The target is a CRM domain-containing protein from Bacilli, possibly a single domain of it: MLTGKQKRHLRALAHHLDPVFQVGKGGSNEHLIRHINEAIEKRELLKVSVLNNCMEEPRDIAAELAEGTDADIVQVIGKTIVLYKESKDHKTIELP

The starting binder is a nanobody (VHH): QVQLVESGGGLVQPGGSLRLSCAASGFDFEEKAMNWVRQPPGKGLEWVSGISAFEGYTTYADSVEGRFTIIRDNDKKMVYLQMTSLKTEDTAVYYCARYGGYGGDNGFKHEGQGTQVTVSS

Computed backbone of the complex, before any changes:
Amino acid sequence: MLTGKQKRHLRALAHHLDPVFQVGKGGSNEHLIRHINEAIEKRELLKVSVLNNCMEEPRDIAAELAEGTDADIVQVIGKTIVLYKESKDHKTIELP
Amino acid sequence: QVQLVESGGGLVQPGGSLRLSCAASGFDFEEKAMNWVRQPPGKGLEWVSGISAFEGYTTYADSVEGRFTIIRDNDKKMVYLQMTSLKTEDTAVYYCARYGGYGGDNGFKHEGQGTQVTVSS
């Protein structure tokens, strides 16, 4: 579980990141979760955008994605979700 | 400077097919999710399809799923939209777009002139 200090550090790093995934009307699913797992292993920190045609709340989507990828939720602001997971093979982010 | 140049539009009959192209330059194309959006006559922008950075996870609006396919070619810095089973409702100007940032309307940013698709008998 990330500390408050660790989350602040990750939010600062994520500020300029663009979303790499979009979630539409279908919400989260196994295919999206698999792709996030592949991407987050290389990136550790990434953003997901929840599109306007998605009927689920962004916080609920974030919980589903985080559970499916075993990632930490760093931030949910509006329609944007920030996820973090320490990479096994490509660690680049040092947490305080 | 960022440039997105759309092409491949035209006039087709219902049931027809078209392939739209988007040539990208001036940014790290491989690292950006790419999208197609469209503007029907007299209406606002409507999201059509998206493809994630790198390995290309694809998403589609319900209205086009099963008929349209988004494809990216990172080596050529191109995004395509293969459209089949076209309907009159698909008539619009089509733009390729990047995410331009944080926003309540998903933050799509299109920089090109777009390409006209007209589906009419």

The site on the target spans strand residues F21, Q22 and T80, a helical patch of H31, L32, H35, E38, A39 and R43, and loops that include D18, P19, V20, K25, N29 and L51. Numbering runs sequentially along each chain and follows no antibody scheme. All structures and effects on binding here are computational predictions, not measurements. Each candidate is compared with the parent, the best design so far.

## Candidate 1: S52V

Q: The starting nanobody cannot be placed reliably on the target, so its S52, in CDR2, has no known contacts. How does S52V fare?

A: It ranks lower. The placement stays uncertain, leaving no contacts to explain why.

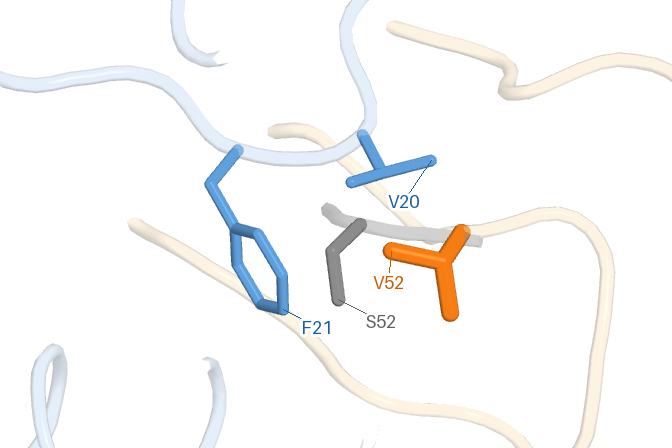
S52V with target V20 and F21, showing the old side chain in gray, the new one in orange and target residues in blue. Dashes in these pictures mark polar contacts in a single prediction; the discussion ignores those that don't recur across predictions.

## Candidate 2: Y99R

Q: Y99R swaps a CDR3 aromatic ring, its partners unknown, for a positive charge. What follows?

A: The substitution is predicted to be harmful. No dependable pose emerges to suggest a cause.

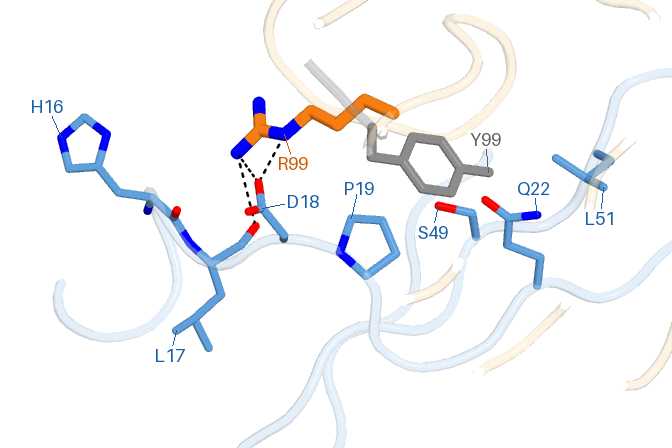
Y99R with target D18, P19, Q22 and their neighbours.

## Candidate 3: Y57V

Q: Binder Y57, in CDR2, also has no assigned contacts. What does the smaller, branched side chain of Y57V do?

A: It is expected to reduce affinity, and the docking remains unresolved.

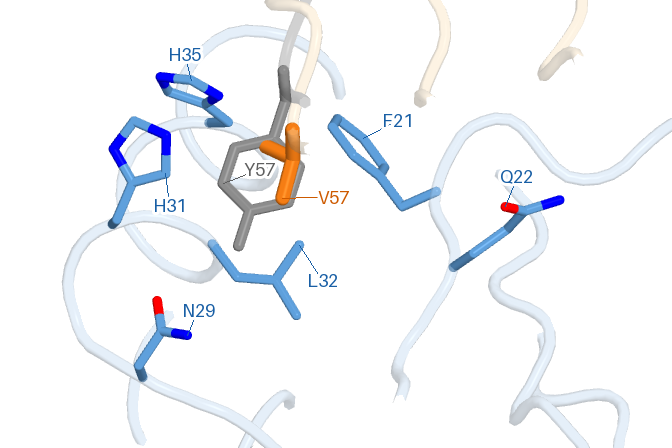
Y57V with target N29, H31, L32 and H35.

## Candidate 4: Y57I

Q: Y57I offers one more carbon than valine at the same position. How does it compare with the parent?

A: It too ranks lower, with no settled pose. Aliphatic bulk apparently cannot stand in for this tyrosine.

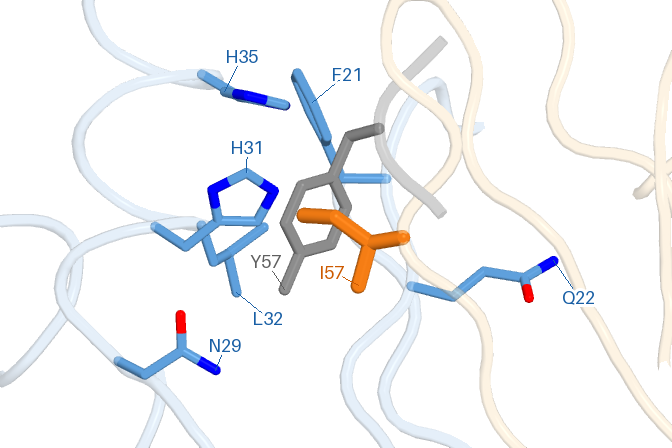
Y57I with target F21, N29, H31, L32 and H35.

## Candidate 5: F54S

Q: F54S trades a CDR2 ring of undetermined contacts for a small polar group. Which way does the prediction move?

A: Affinity is expected to fall. Losing hydrophobic surface may matter, but there is no reliable structure to confirm it.

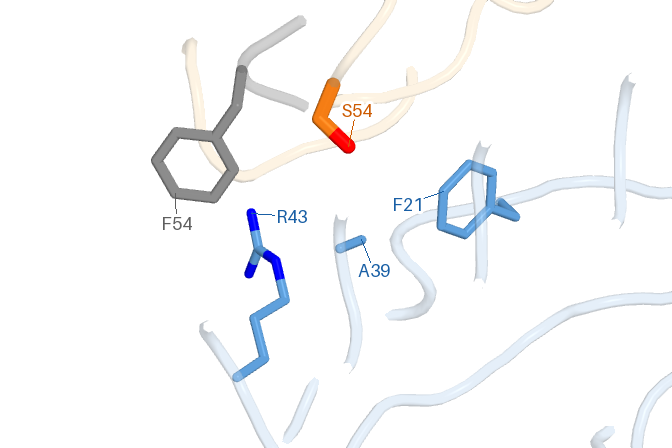
F54S with target F21, A39 and R43.

## Candidate 6: Y102D

Q: The parent is still the starting design, so Y102 in CDR3 has no defined partners. What comes of making it acidic with Y102D?

A: This is predicted to be helpful, and the candidate becomes the parent. A credible pose appears, in which D102 just grazes target T80. So light a contact does not by itself explain the gain.

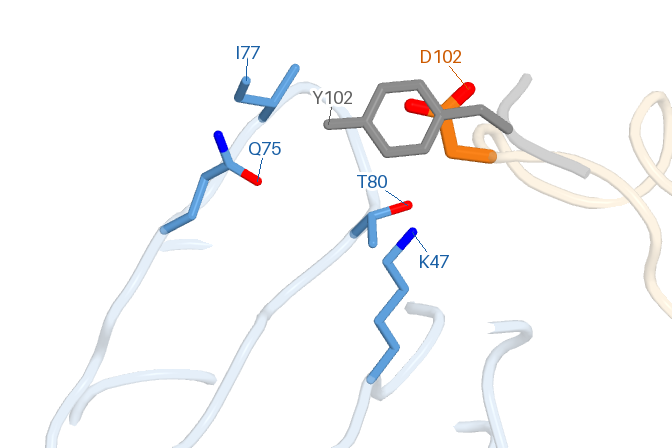
Y102D with target K47, Q75, I77 and T80.

## Candidate 7: Y57Q

Q: In the new parent, binder Y57 hydrogen-bonds to target N29 and lies against H31, L32 and H35. What is the effect of Y57Q?

A: The candidate ranks far lower and loses its reliable pose. Glutamine can form hydrogen bonds, but probably cannot cover the helix as a broad ring does.

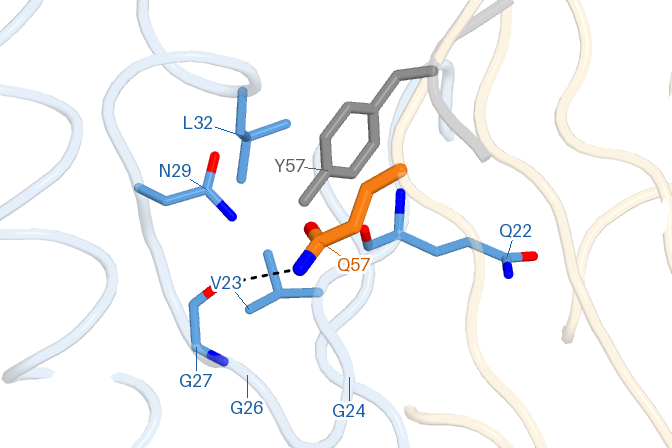
Y57Q with target Q22, G27, N29 and L32.

## Candidate 8: F108L

Q: F108, late in CDR3, lightly brushes target Q22 and L51. How does the smaller hydrophobe of F108L do?

A: It is expected to enhance affinity and is carried forward. L108 makes no lasting target contact. However, binder Y99 leaves target S49 to rest on D18 and hydrogen-bond to Q22, while the backbone of binder G101 bonds to D18. The benefit seems indirect, through a resettled CDR3.

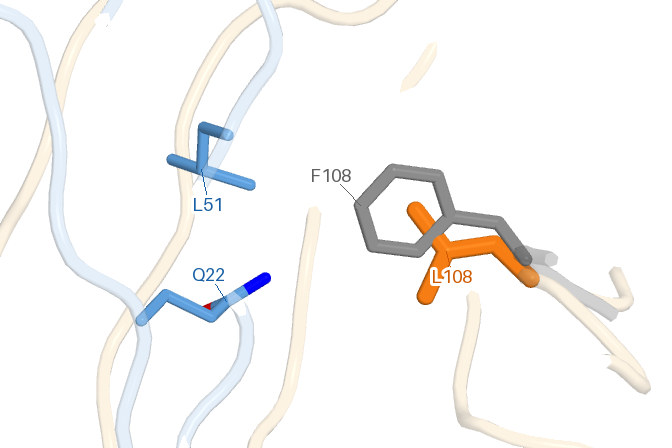
F108L with target Q22 and L51.

## Candidate 9: G104A

Q: G104 in CDR3 only skims target H15. What does the added methyl group of G104A change?

A: It is predicted to be harmless but no better, so the parent stays. A104 has no persistent target contact, suggesting a peripheral position.

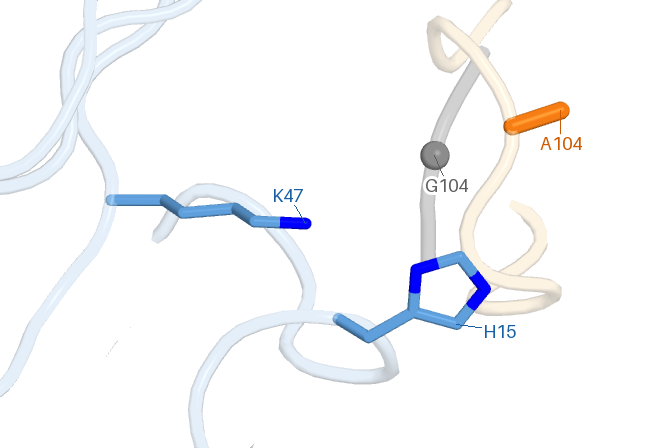
G104A with target H15 and K47.

## Candidate 10: A33H

Q: A33 in CDR1 sits against target V20. What happens when A33H puts a polar ring there?

A: A large drop in affinity is expected, and the binder can no longer be placed with confidence. Histidine's shape or polarity may be a poor match for the nonpolar V20.

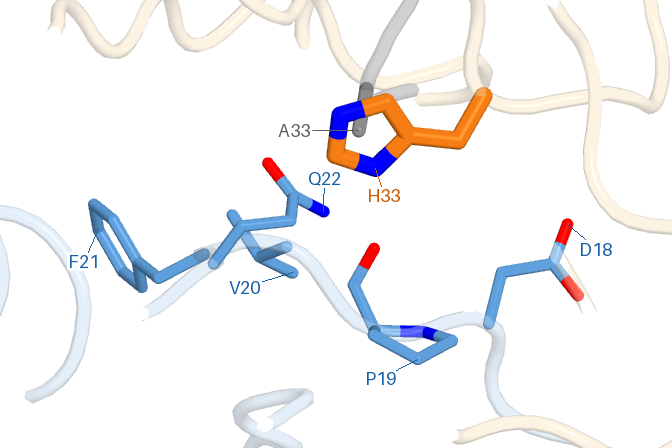
A33H with target residues D18 through Q22.

## Candidate 11: G56L

Q: G56 in CDR2 makes glancing contact with target H35. Where does G56L rank?

A: It ranks far lower, with no trustworthy pose. Glycine permits backbone angles that leucine disfavors, and this turn may need them.

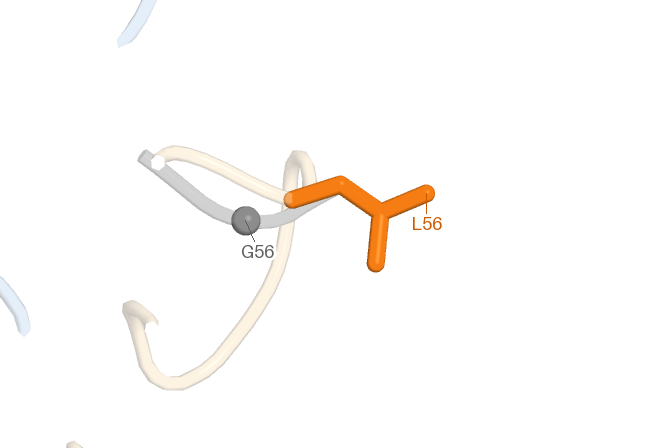
G56L, with no target residue near enough to draw.

## Candidate 12: Y99D

Q: Binder Y99 now rests on target D18, P19 and Q22 and hydrogen-bonds to Q22. What does Y99D bring?

A: It is predicted to be very harmful, and the pose becomes uncertain. Since arginine also ranks lower in the starting design, loss of the ring is a likelier common cause than the sign of the charge.

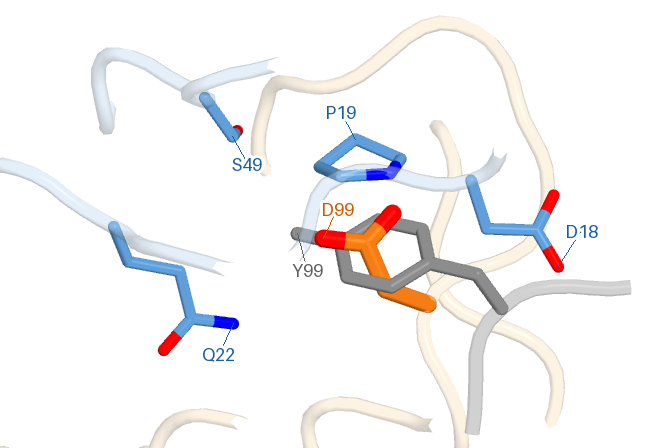
Y99D with target D18, P19, Q22 and S49.

## Candidate 13: A53F

Q: A53 in CDR2 touches target V20, and their backbones share a hydrogen bond. How is the larger hydrophobe of A53F received?

A: It is expected to reduce affinity sharply. No clear docking survives, perhaps because the ring holds the two backbones apart.

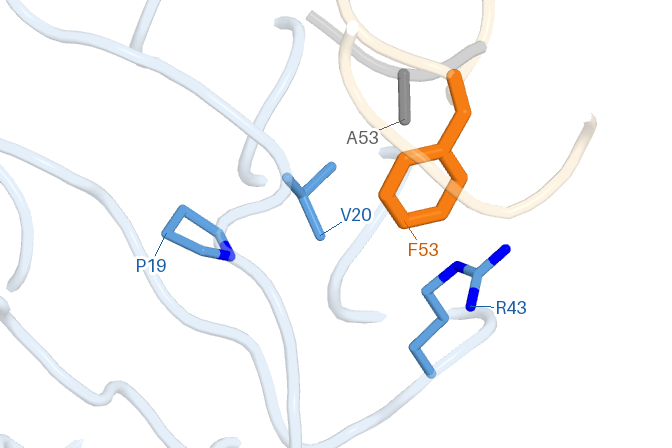
A53F with target P19, V20 and R43.

## Candidate 14: N35Y

Q: Binder N35, just past the CDR1 loop, hydrogen-bonds to target Q22. What results from N35Y?

A: The design ranks far lower. Y35 bonds to the backbone of target P19 instead, and the pose shifts. Binder D102 gains a salt bridge to target K47, but binder E31 loses its bridge to R43, and binder A33 and S52 come off V20 and F21. The larger residue seems to pry the binder from a better fit.

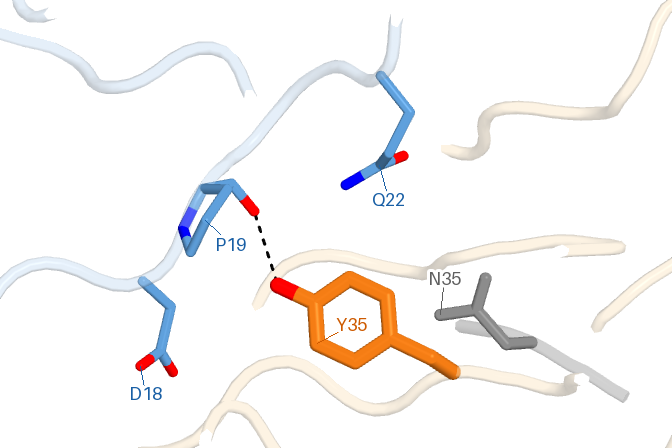
N35Y with target D18, P19 and Q22.

## Candidate 15: G100S

Q: G100 in CDR3 scarcely reaches target D18. What does a small polar side chain, G100S, do here?

A: It is predicted to be strongly harmful, leaving no dependable pose. The faint original contact cannot account for this, though the loop may rely on glycine's flexibility.

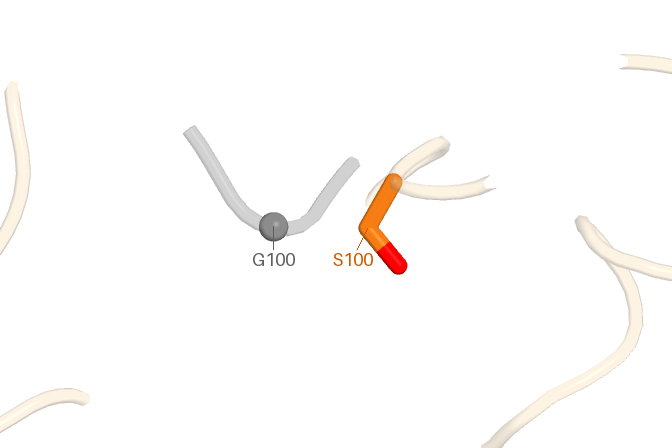
G100S, with no target residue within drawing range.

## Candidate 16: Y57G

Q: Binder Y57 now contacts target F21, H31, L32 and H35 and still bonds to N29. What if Y57G removes the side chain?

A: Predicted affinity falls steeply, and the placement becomes unreliable. Along with valine, isoleucine and glutamine, this suggests that the position needs tyrosine's combination of ring and hydroxyl.

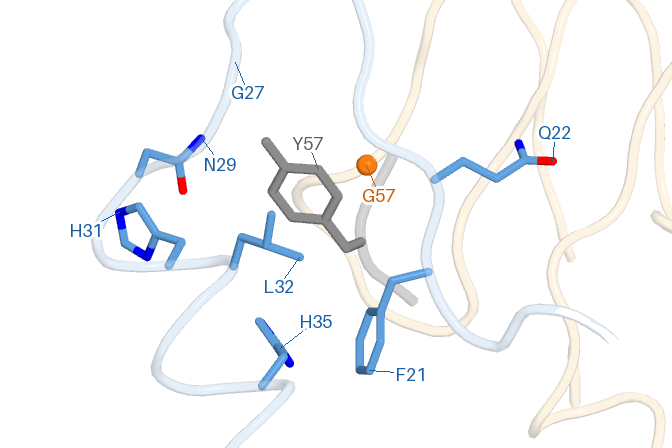
Y57G with target F21, N29, H31, L32 and H35.

## Candidate 17: A33I

Q: Binder A33 still leans on target V20. How does the branched, nonpolar side chain of A33I fare?

A: It ranks higher and joins the parent. I33 spreads across target P19, V20, F21 and Q22, and the pose shifts. Binder S52 gains a hydrogen bond to the Q22 backbone, and binder T59 both touches and bonds to Q22. In exchange, binder Y99 gives up its P19 contact and Q22 bond, and G101 its bond to D18. Given the histidine result, aliphatic shape probably matters more than size alone.

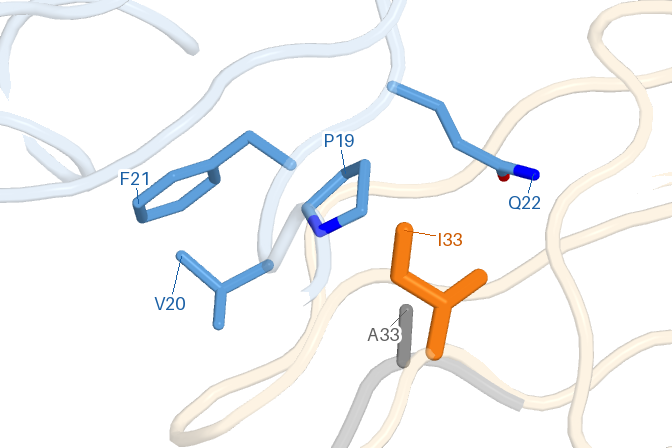
A33I with target P19, V20, F21 and Q22.

## Candidate 18: S52T

Q: Binder S52 nestles against target F21 and bonds to the Q22 backbone. S52T keeps the hydroxyl and adds a methyl group. What is the outcome?

A: It is expected to reduce affinity greatly. T52 still meets F21, but the hydrogen bond is gone. Binder F54 moves from target V20 to F21, and binder Y57 loses its N29 bond and H35 contact, although Y99 regains P19. As valine also ranks lower in the starting design, a branched side chain may not fit here.

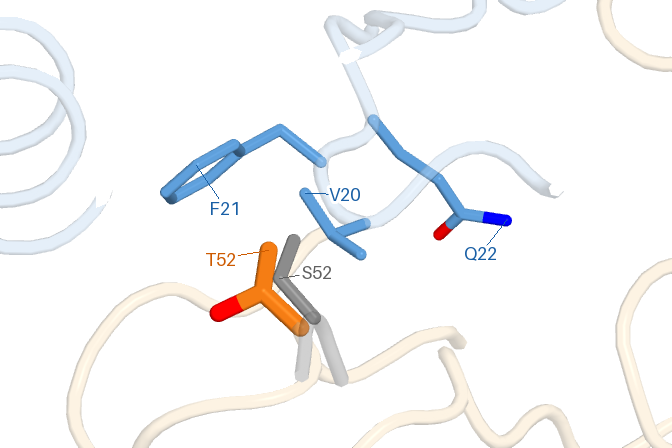
S52T with target V20, F21 and Q22.

## The final design

The best design, candidate 17, carries A33I/Y102D/F108L. It ranks far higher than the start, and its interface is predicted with moderate confidence.

Its sequence is: QVQLVESGGGLVQPGGSLRLSCAASGFDFEEKIMNWVRQPPGKGLEWVSGISAFEGYTTYADSVEGRFTIIRDNDKKMVYLQMTSLKTEDTAVYYCARYGGDGGDNGLKHEGQGTQVTVSS

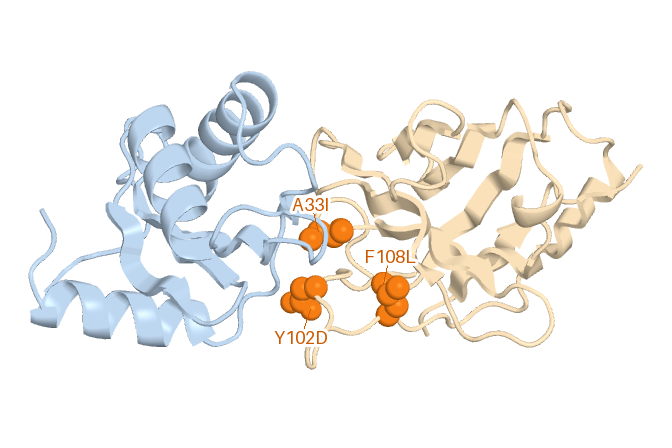
The final complex, with the target pale blue, the binder pale orange and the side chains of A33I/Y102D/F108L as orange spheres.

## What this target wants

The predictions favor a close fit along target P19 to Q22. On the binder, that means an aliphatic I33, a small A53 whose backbone pairs with V20, and compact polar residues at N35, S52 and T59 that hydrogen-bond to Q22.

Aromatic binder residues surround this centre. Y57 covers target H31, L32 and H35 and bonds to N29, F54 lies on V20, A39 and R43, and W47 meets L51. Binder E31, K32 and D62 form salt bridges with target R43, D18 and K25, respectively. Binder E55 sits near the like-charged target E38, a possible weakness that remains untested.

In CDR3, the predictions favor D102 and L108, apparently for indirect reasons, and tyrosine over a charged residue at 99. They disfavor replacing F54, Y57, G56 or G100, adding a ring at 33, 35 or 53, and branching at 52.